The binder covers a mostly helical surface of its target, an HxlR family transcriptional regulator from Bacteroidales. Leucines, isoleucines and aromatic side chains make up much of this surface, with charged groups among them.

Target sequence: MNRTTIEDAVFPDCPIRNIMARISDKWSLLVIYTLDKSEKEPVRFKELQRQIPDISQKMLTVTLRTLEEDGYVTRTIYPEVPPRVEYSLTERAKSLLPHINSLIGWALENAGAIIKDRKEANRR

Starting minibinder, 85 residues: SEAEKLKEQSEDKLIELVENVKDFIKKLEAEDDKKELKKLLKKFKKEAKKMLKELAKYGVPNNLIMGRLLVNNAADKYRKKMAAQ

Predicted structure:
């Protein structure tokens, strides 16, 4: 299947669905929040891990790589000895945050009812 | 089953955290004194840390992550309130 056929056909991997899935990753939003609240950007890996105590080093590495690939995080390497690596939010990530905050606010209003309904559905 | 009981306990604790977060935000919006706002945050952080530890105990990772997102959102609202003072 050539590129034109892929673009003309309904893509099996909807780009919007893929964007939503990658943002919904367990740790992605928590990392973005942590970077946003830091008054001193950019932030070192160990400091970021310290602020998210439940995340493993492997998981933080994978999460940061995904965020960098999608343009939400900038990774900066300073050529010191040893090299210093720091992370910061891009403007794309900053533009996403108001929408995420709105969604979390909605979840706060609805979480009790949603969980109650789910429990009642599961009792059958 | 034991797994279903742990999931239910986790959901109950998450609901409790949701109510704690909502209460904190309500108090934030009603308070203008910087000293009182700092006291509110200190109390909230202490209670939230305890609830997050309990959530971790039940072994339902998605609920723990949701709890941490809710706490971070509340801390962000505090930070913005303080910056506006």
């Amino acid at each position: 299947m050539n590129r034109t056929t892929i673009e003309d056909a309904v893509f099996p991997d909807c780009p919007i669905r893929n964007i939503m899935a990658r943002i919904s990753d367990k740790w992605s939003l928590l990392v973005i929040y942590t970077l946003d609240k830091s008054e001193k950007e950019p932030v070192r890996f160990k400091e970021l891990q310290r602020q998210i105590p439940d995340i493993s080093q492997k998981m933080l590495t994978v999460t940061l790589r995904t965020l960098e690939e999608d343009g939400y995080v900038t990774r900066t390497i300073y050529p010191e000895v040893p090299p210093r690596v720091e992370y910061s939010l891009t403007e794309r990530a900053k533009s996403l945050l108001p929408h995420i905050n709105s969604l979390i606010g909605w979840a706060l209003e609805n979480a009790g009812a949603i969980i109650k309904d789910r429990k009642e559905a599961n009792r059958r | 089953s034991e797994a279903e009981k742990l999931k239910e306990q986790s959901e109950d604790k998450l609901i409790e955290l949701v109510e704690n977060v909502k209460d904190f935000i309500k108090k934030l919006e009603a308070e203008d004194d910087k000293k009182e706002l700092k006291k509110l945050l200190k109390k909230f952080k202490k209670e939230a840390k305890k609830m997050l530890k309990e959530l971790a105990k039940y072994g339902v990772p998605n609920n723990l992550i949701m709890g941490r997102l809710l706490v971070n959102n509340a801390a962000d609202k505090y930070r913005k309130k303080m910056a506006a003072q």

The binder's helix 1 lies along target residues L108, I115 and K119. Its helix 3 covers the target's K26, W27, L29, L30 and Y33, and reaches the loop at P53 and D54 as well as N101, I104 and L108.

All structures and outcomes here come from a structure prediction model rather than from measurement, so real binding may differ. Each candidate is built on the best design so far, called the baseline, and compared with it. Substitutions always refer to the binder.

## Candidate 1: V18I

V18I, in helix 1, is expected to make little difference. The valine only grazes the target's L108 and A111. Isoleucine adds a carbon and reaches target I115 too, but all of these contacts remain marginal, which may be why the extra bulk brings no benefit. The starting design stays the baseline.

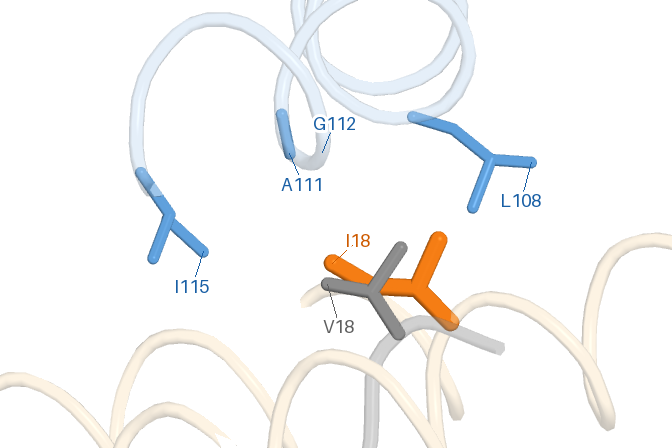
V18I, with the old side chain in gray, the new one in orange, and target residues L108, A111, G112 and I115 in blue. These views use one predicted model apiece and draw its polar contacts as dashes; a bond that most other predictions lack is treated as absent in the text.

## Candidate 2: E11M and I65A

Together, E11M and I65A are expected to hurt, and neither is kept. In the baseline, E11 in helix 1 rests against target I115 and K119, while I65 in helix 3 meets target K26 and W27. The altered binder cannot be placed reliably, so there are no new contacts to inspect. Alanine plausibly removes useful hydrophobic bulk, but the methionine may share the blame.

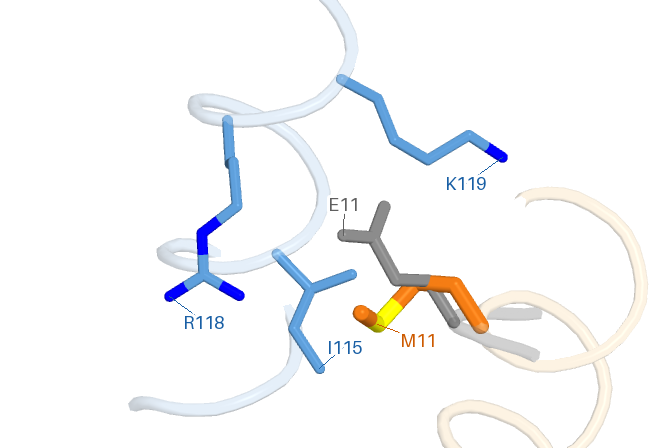
E11M beside target residues I115, R118 and K119.

## Candidate 3: L14M

With L14M, the prediction is essentially unchanged. This helix 1 leucine just brushes target I115, and methionine finds no consistent partner. Elsewhere, binder V18 settles against target A111 while binder R68 loses target P53. Position 14 appears peripheral, and leucine stays.

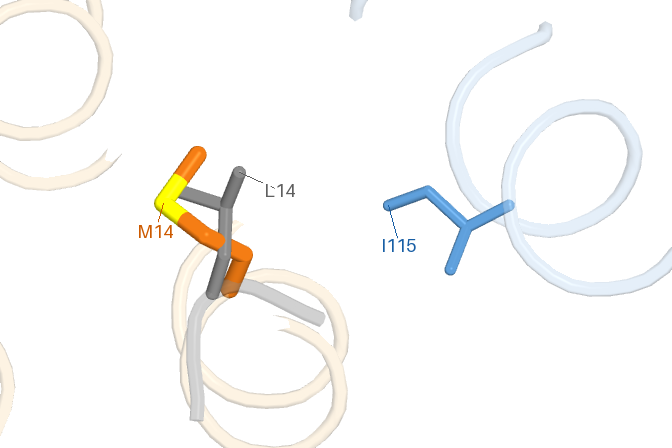
L14M near the target's I115.

## Candidate 4: N73L

N73L is expected neither to help nor to hurt. The asparagine, in helix 3, hydrogen-bonds to target N101 and lies against I104. Leucine cannot make that bond, but it touches both residues and target L108 as well. Added nonpolar contact may roughly repay the lost polar one. The baseline is unchanged.

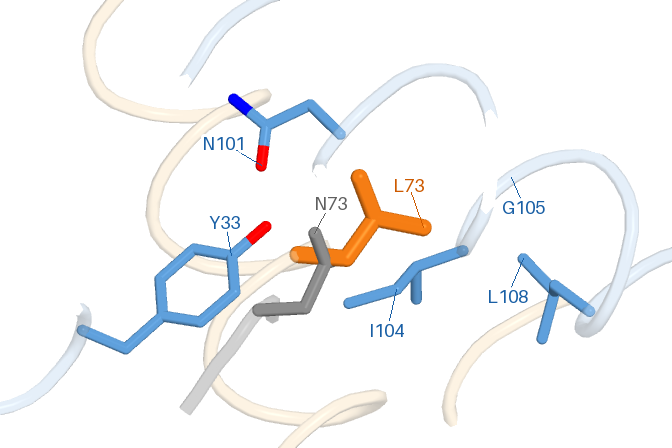
N73L among target residues Y33, N101, I104 and L108.

## Candidate 5: L69A

L69A is expected to hurt. From helix 3, the leucine sits against the target's L29, L30 and Y33, a hydrophobic patch well suited to a branched, nonpolar side chain. With alanine, the model finds no dependable arrangement of the complex. Since nothing else changes, this suggests that L69 is an anchor, and the baseline retains it.

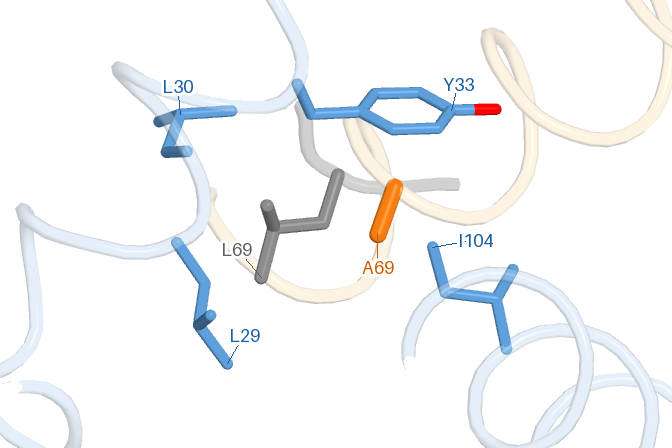
L69A facing target residues L29, L30, Y33 and I104.

## Candidate 6: N73Y

N73Y is expected to help, and it enters the baseline. The asparagine's hydrogen bond gives way to tyrosine lying across target N101, I104 and L108, while binder R79 gains contact with target K37. Leucine reaches the same residues from position 73 without benefit, so the identity of the partners cannot explain the gain. The broad, flat ring may simply fit this stretch of helix better.

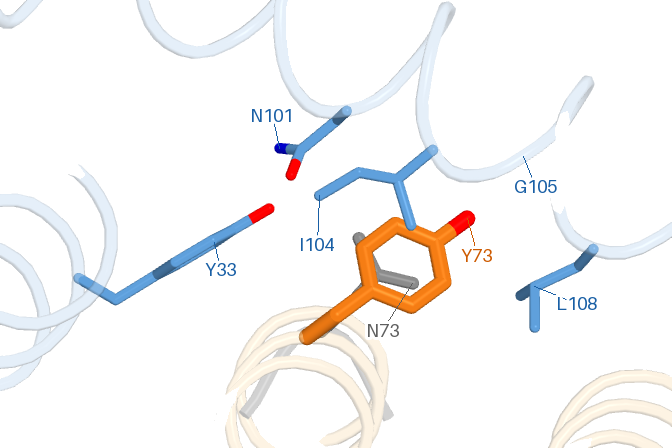
N73Y with the target's N101, I104, G105 and L108.

## Candidate 7: N62D and L70F

The helix 3 pair N62D and L70F is expected to help, and both are carried forward. Where N62 hardly reaches target K26, the negatively charged aspartate forms a salt bridge with it. L70 meets only target L108, whereas phenylalanine spreads over I104, A107 and L108. Binder L64 also gains target D54, and binder L69 gains target I104. Charge pairing and wider hydrophobic coverage are both plausible causes, and this candidate cannot separate them.

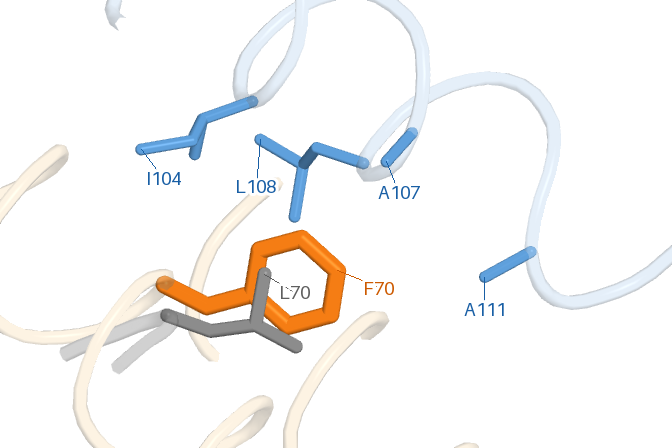
L70F against target residues I104, A107, L108 and A111.

## Candidate 8: I25L

No real change is expected from I25L. Isoleucine and leucine are the same size and differ in where they branch, and from this spot in helix 1 either one only skims target L108. Such a light contact probably cannot distinguish them, and I25 remains.

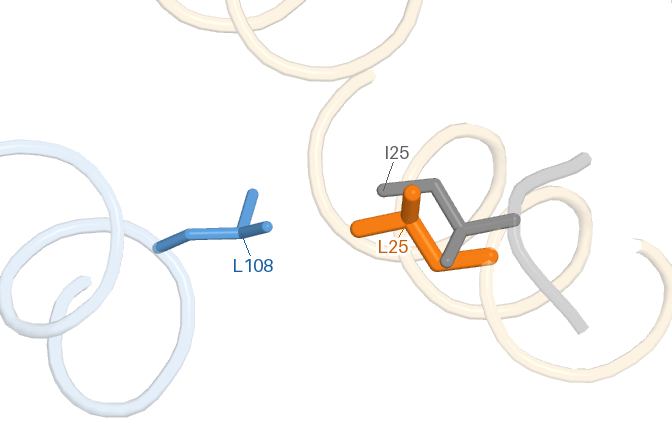
I25L near the target's L108.

## Candidate 9: R68K

R68K comes out level with the baseline and is not adopted. The helix 3 arginine lies along target L30 and P53 and forms a salt bridge with D54. Lysine lets go of P53 but preserves the rest. A long side chain ending in a positive charge seems to be sufficient here.

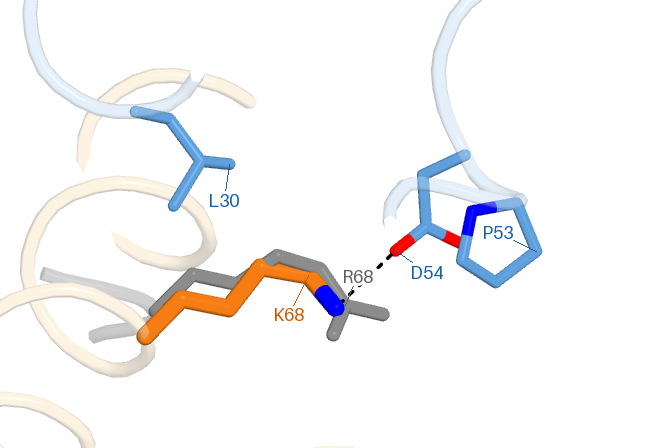
R68K beside target residues L30, P53 and D54.

## Candidate 10: F70A and Y73L

Combining F70A with Y73L is expected to hurt badly. Alanine at 70 keeps target L108 but gives up I104 and A107, and leucine at 73 loses the contact that tyrosine makes with target G105 in this baseline. The effect spreads: binder V21 and K22 come away from target L108, and binder L64 from target D54. The two rings may help seat both helices, although their separate shares are unknown. Both stay in the baseline.

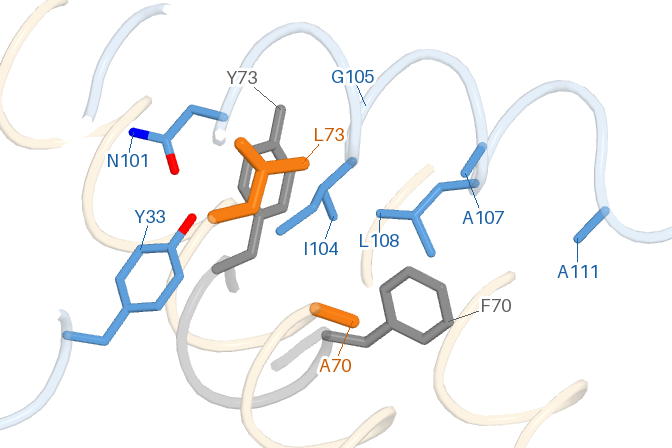
F70A and Y73L with target residues N101, I104, G105, A107 and L108.

## Candidate 11: E11R and I65Q

E11R with I65Q is expected to hurt, so the pair is set aside. Arginine holds the glutamate's contact with target I115, but it brings positive charge near target K119, whose salt bridge with binder D12 disappears. Glutamine at 65 keeps target K26 and W27 and adds L30, yet it places a polar amide on a largely hydrophobic patch. Either mismatch could be responsible, and an added contact is not necessarily a favorable one.

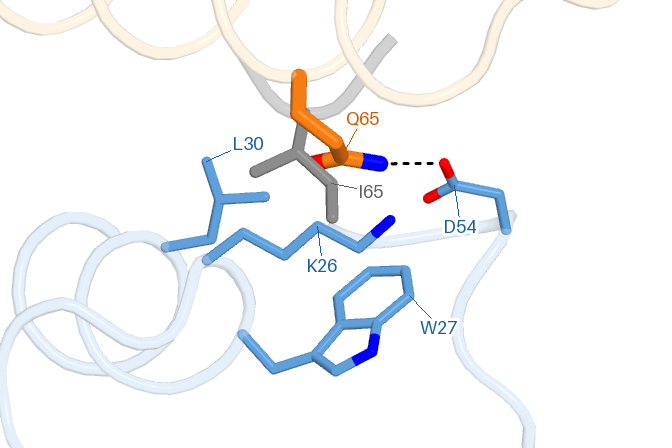
I65Q among the target's K26, W27, L30 and D54.

## Candidate 12: I15Y

The model expects I15Y to hurt. Isoleucine, in helix 1, makes a nonpolar contact with target I115. Tyrosine meets target G112 instead, and binder E11 also loses its hold on I115. The ring may be too bulky to let the helices lie together as before, and I15 is retained.

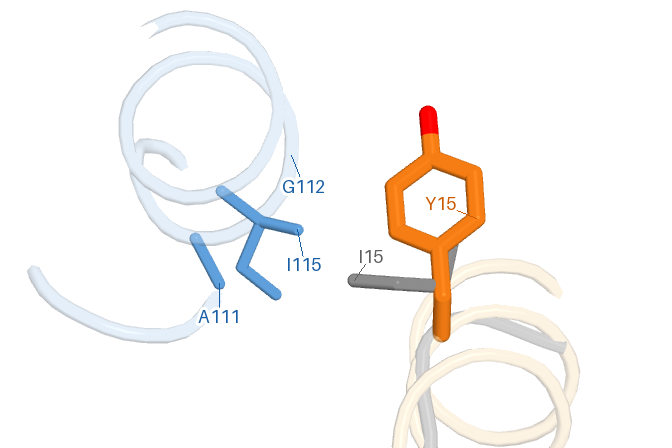
I15Y opposite target residues A111, G112 and I115.

## Candidate 13: E8Q and N72D

Made together, E8Q and N72D are expected to hurt, and the baseline stands. Position 8 in helix 1 stays at the fringe of target K119, position 72 in helix 3 stays against target Y33, and binder R68 gains a hydrogen bond to the backbone of target Q51. These contacts do not explain the decline. One possibility is the cost of shielding aspartate's charge from water beside an aromatic ring.

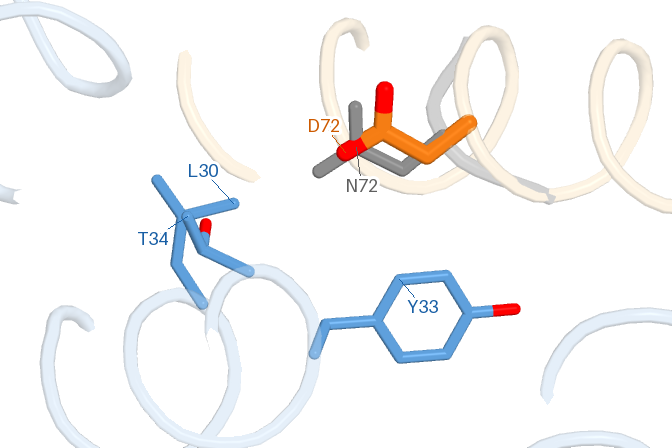
N72D beside target residues L30, Y33 and T34.

## Candidate 14: N72L

N72L is expected to help and becomes part of the baseline. Both side chains lean on target Y33, but leucine offers the ring a nonpolar surface, which is probably a better match. An unfavorable approach between binder D76 and target D36, both negative, also disappears. The gain comes even though binder D62 loses its salt bridge to target K26 and binder L69 loses target L29.

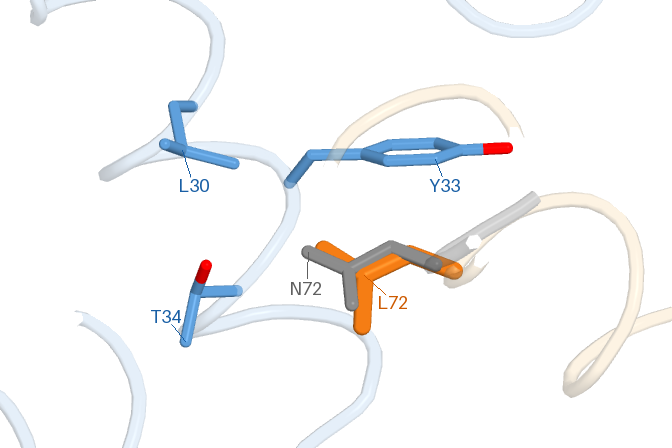
N72L with the target's L30, Y33 and T34.

## Candidate 15: E8D and Y73M

E8D plus Y73M is expected to hurt, and neither goes forward. Aspartate at 8 turns glancing contacts with target K119 and R123 into a salt bridge with K119. Methionine at 73 holds target I104 and L108 but leaves N101 and G105 uncovered. Binder D76 loses its salt bridge with target K37 and again approaches target D36, although binder D62 and L69 recover their lost partners. Removing the ring is a likely cause, in line with the other variants at 73, but it is not isolated here.

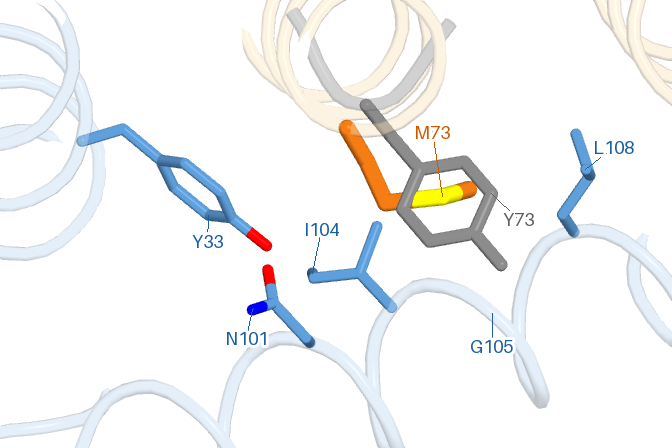
Y73M among target residues N101, I104, G105 and L108.

## Candidate 16: I25T and L72I

The combination of I25T and L72I is expected to hurt. Threonine at 25 loses the faint contact with target L108. Isoleucine at 72 keeps target Y33 and adds K37, while binder D62 regains target K26 and binder L69 regains target L29. The contacts offer no clear explanation. Both new residues branch close to the backbone, which helices tend to tolerate less well than leucine's shape, so the cost may lie within the binder. I25 and L72 stay.

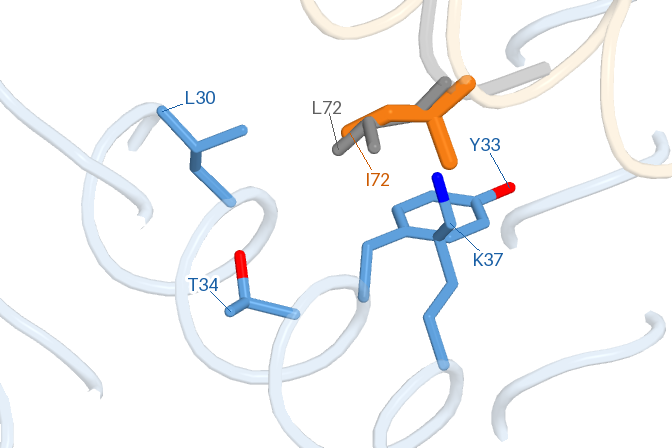
L72I near target residues L30, Y33, T34 and K37.

## Candidate 17: E11N and P61E

E11N and P61E are jointly expected to help, and both join the baseline. Asparagine at 11 stays against target I115 but gives up the glutamate's salt bridge to target R118. In helix 3, glutamate at 61 keeps the proline's contact with target K26 and adds a salt bridge to it. Binder E8 replaces D12 as the partner of target K119, and binder L69 recovers target L29. The new pairing with K26 is an appealing explanation, though neither substitution is tested alone.

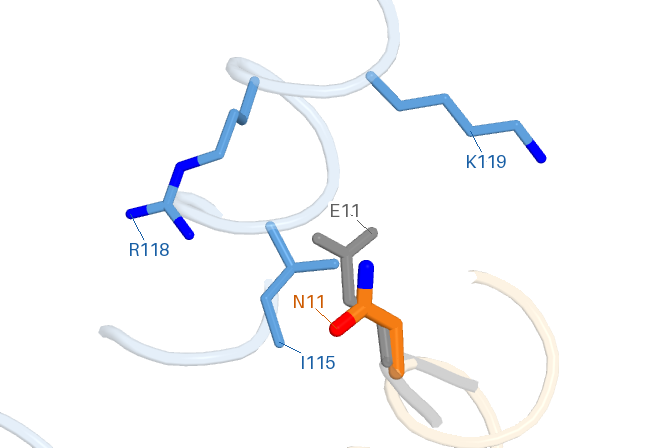
E11N beside the target's I115, R118 and K119.

## Candidate 18: L72E

L72E is expected to hurt, so leucine is kept. In this baseline it covers target Y33 and T34. Glutamate keeps Y33 and forms a salt bridge with target K37, but binder D76 loses contact with K37 and sits close to target D36 again. Binder E61 and I65 also lose packing against target K26 and L30, respectively. As the candidate containing N72D hints, negative charge seems to suit this position poorly, even when it finds a partner.

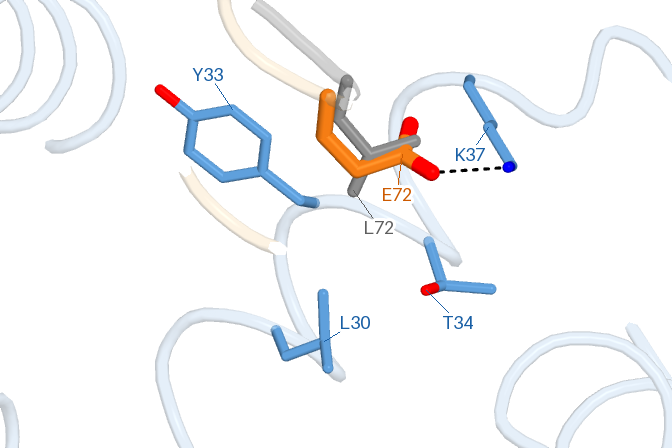
L72E facing target residues L30, Y33, T34 and K37.

## Candidate 19: I15V

I15V is expected to be neutral, and the baseline keeps isoleucine. Valine is a carbon smaller but still rests on target I115. Set beside the tyrosine result, this suggests that position 15 suits a compact hydrophobic side chain, with some latitude in size.

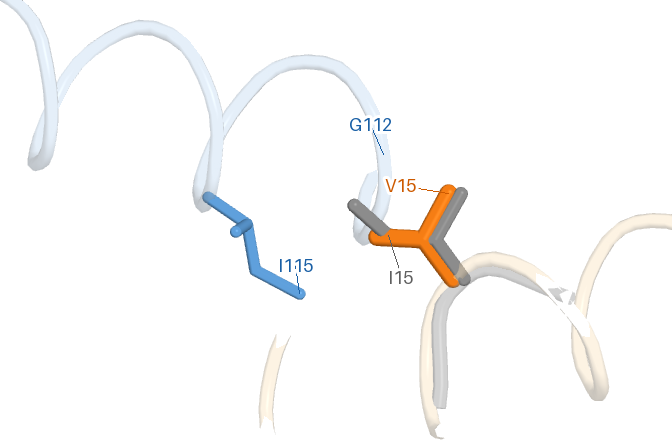
I15V opposite the target's G112 and I115.

## The best design and what the target favors

Candidate 17 is the best design overall. It carries E11N, P61E, N62D, L70F, N72L and N73Y, is predicted to be far better than the start, and has a confidently modelled interface.

Final sequence: SEAEKLKEQSNDKLIELVENVKDFIKKLEAEDDKKELKKLLKKFKKEAKKMLKELAKYGVEDNLIMGRLFVLYAADKYRKKMAAQ

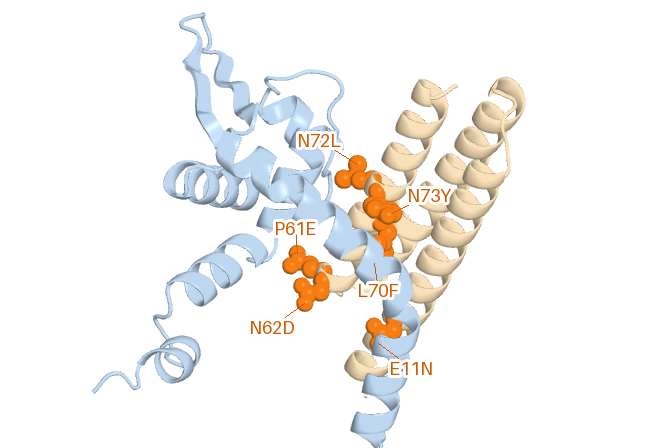
The whole final complex, with the target in pale blue, the binder in pale orange, and side chains that differ from the start as orange spheres.

The predictions favor a binder whose helix 3 presents a broad hydrophobic face. At its center, leucine at 69 sits among target L29, L30, Y33 and I104. Tyrosine at 73 covers the target helix from N101 to L108, and leucine at 72 lies against target Y33 and T34. Each of these choices has support from a single substitution. Phenylalanine at 70, over target I104, A107 and L108, and isoleucine at 65, by target W27, also appear favored, although their evidence comes from paired changes.

Around that face, the preferred design matches charges: glutamate at 61 with target K26, arginine at 68 with target D54 (lysine does about as well), aspartate at 76 with target K37, and glutamate at 8 with target K119. Helix 1 supplies compact hydrophobic residues, with isoleucine or valine at 15 against target I115 and valines at 18 and 21 against target L108. Conservative changes at 14, 18 and 25 make little predicted difference.

The predictions argue against trimming the central hydrophobic residues to alanine, giving up the rings at 70 and 73, placing a bulky ring at 15, or putting negative charge at 72. They also caution against trading well-fitted nonpolar contact for an extra salt bridge.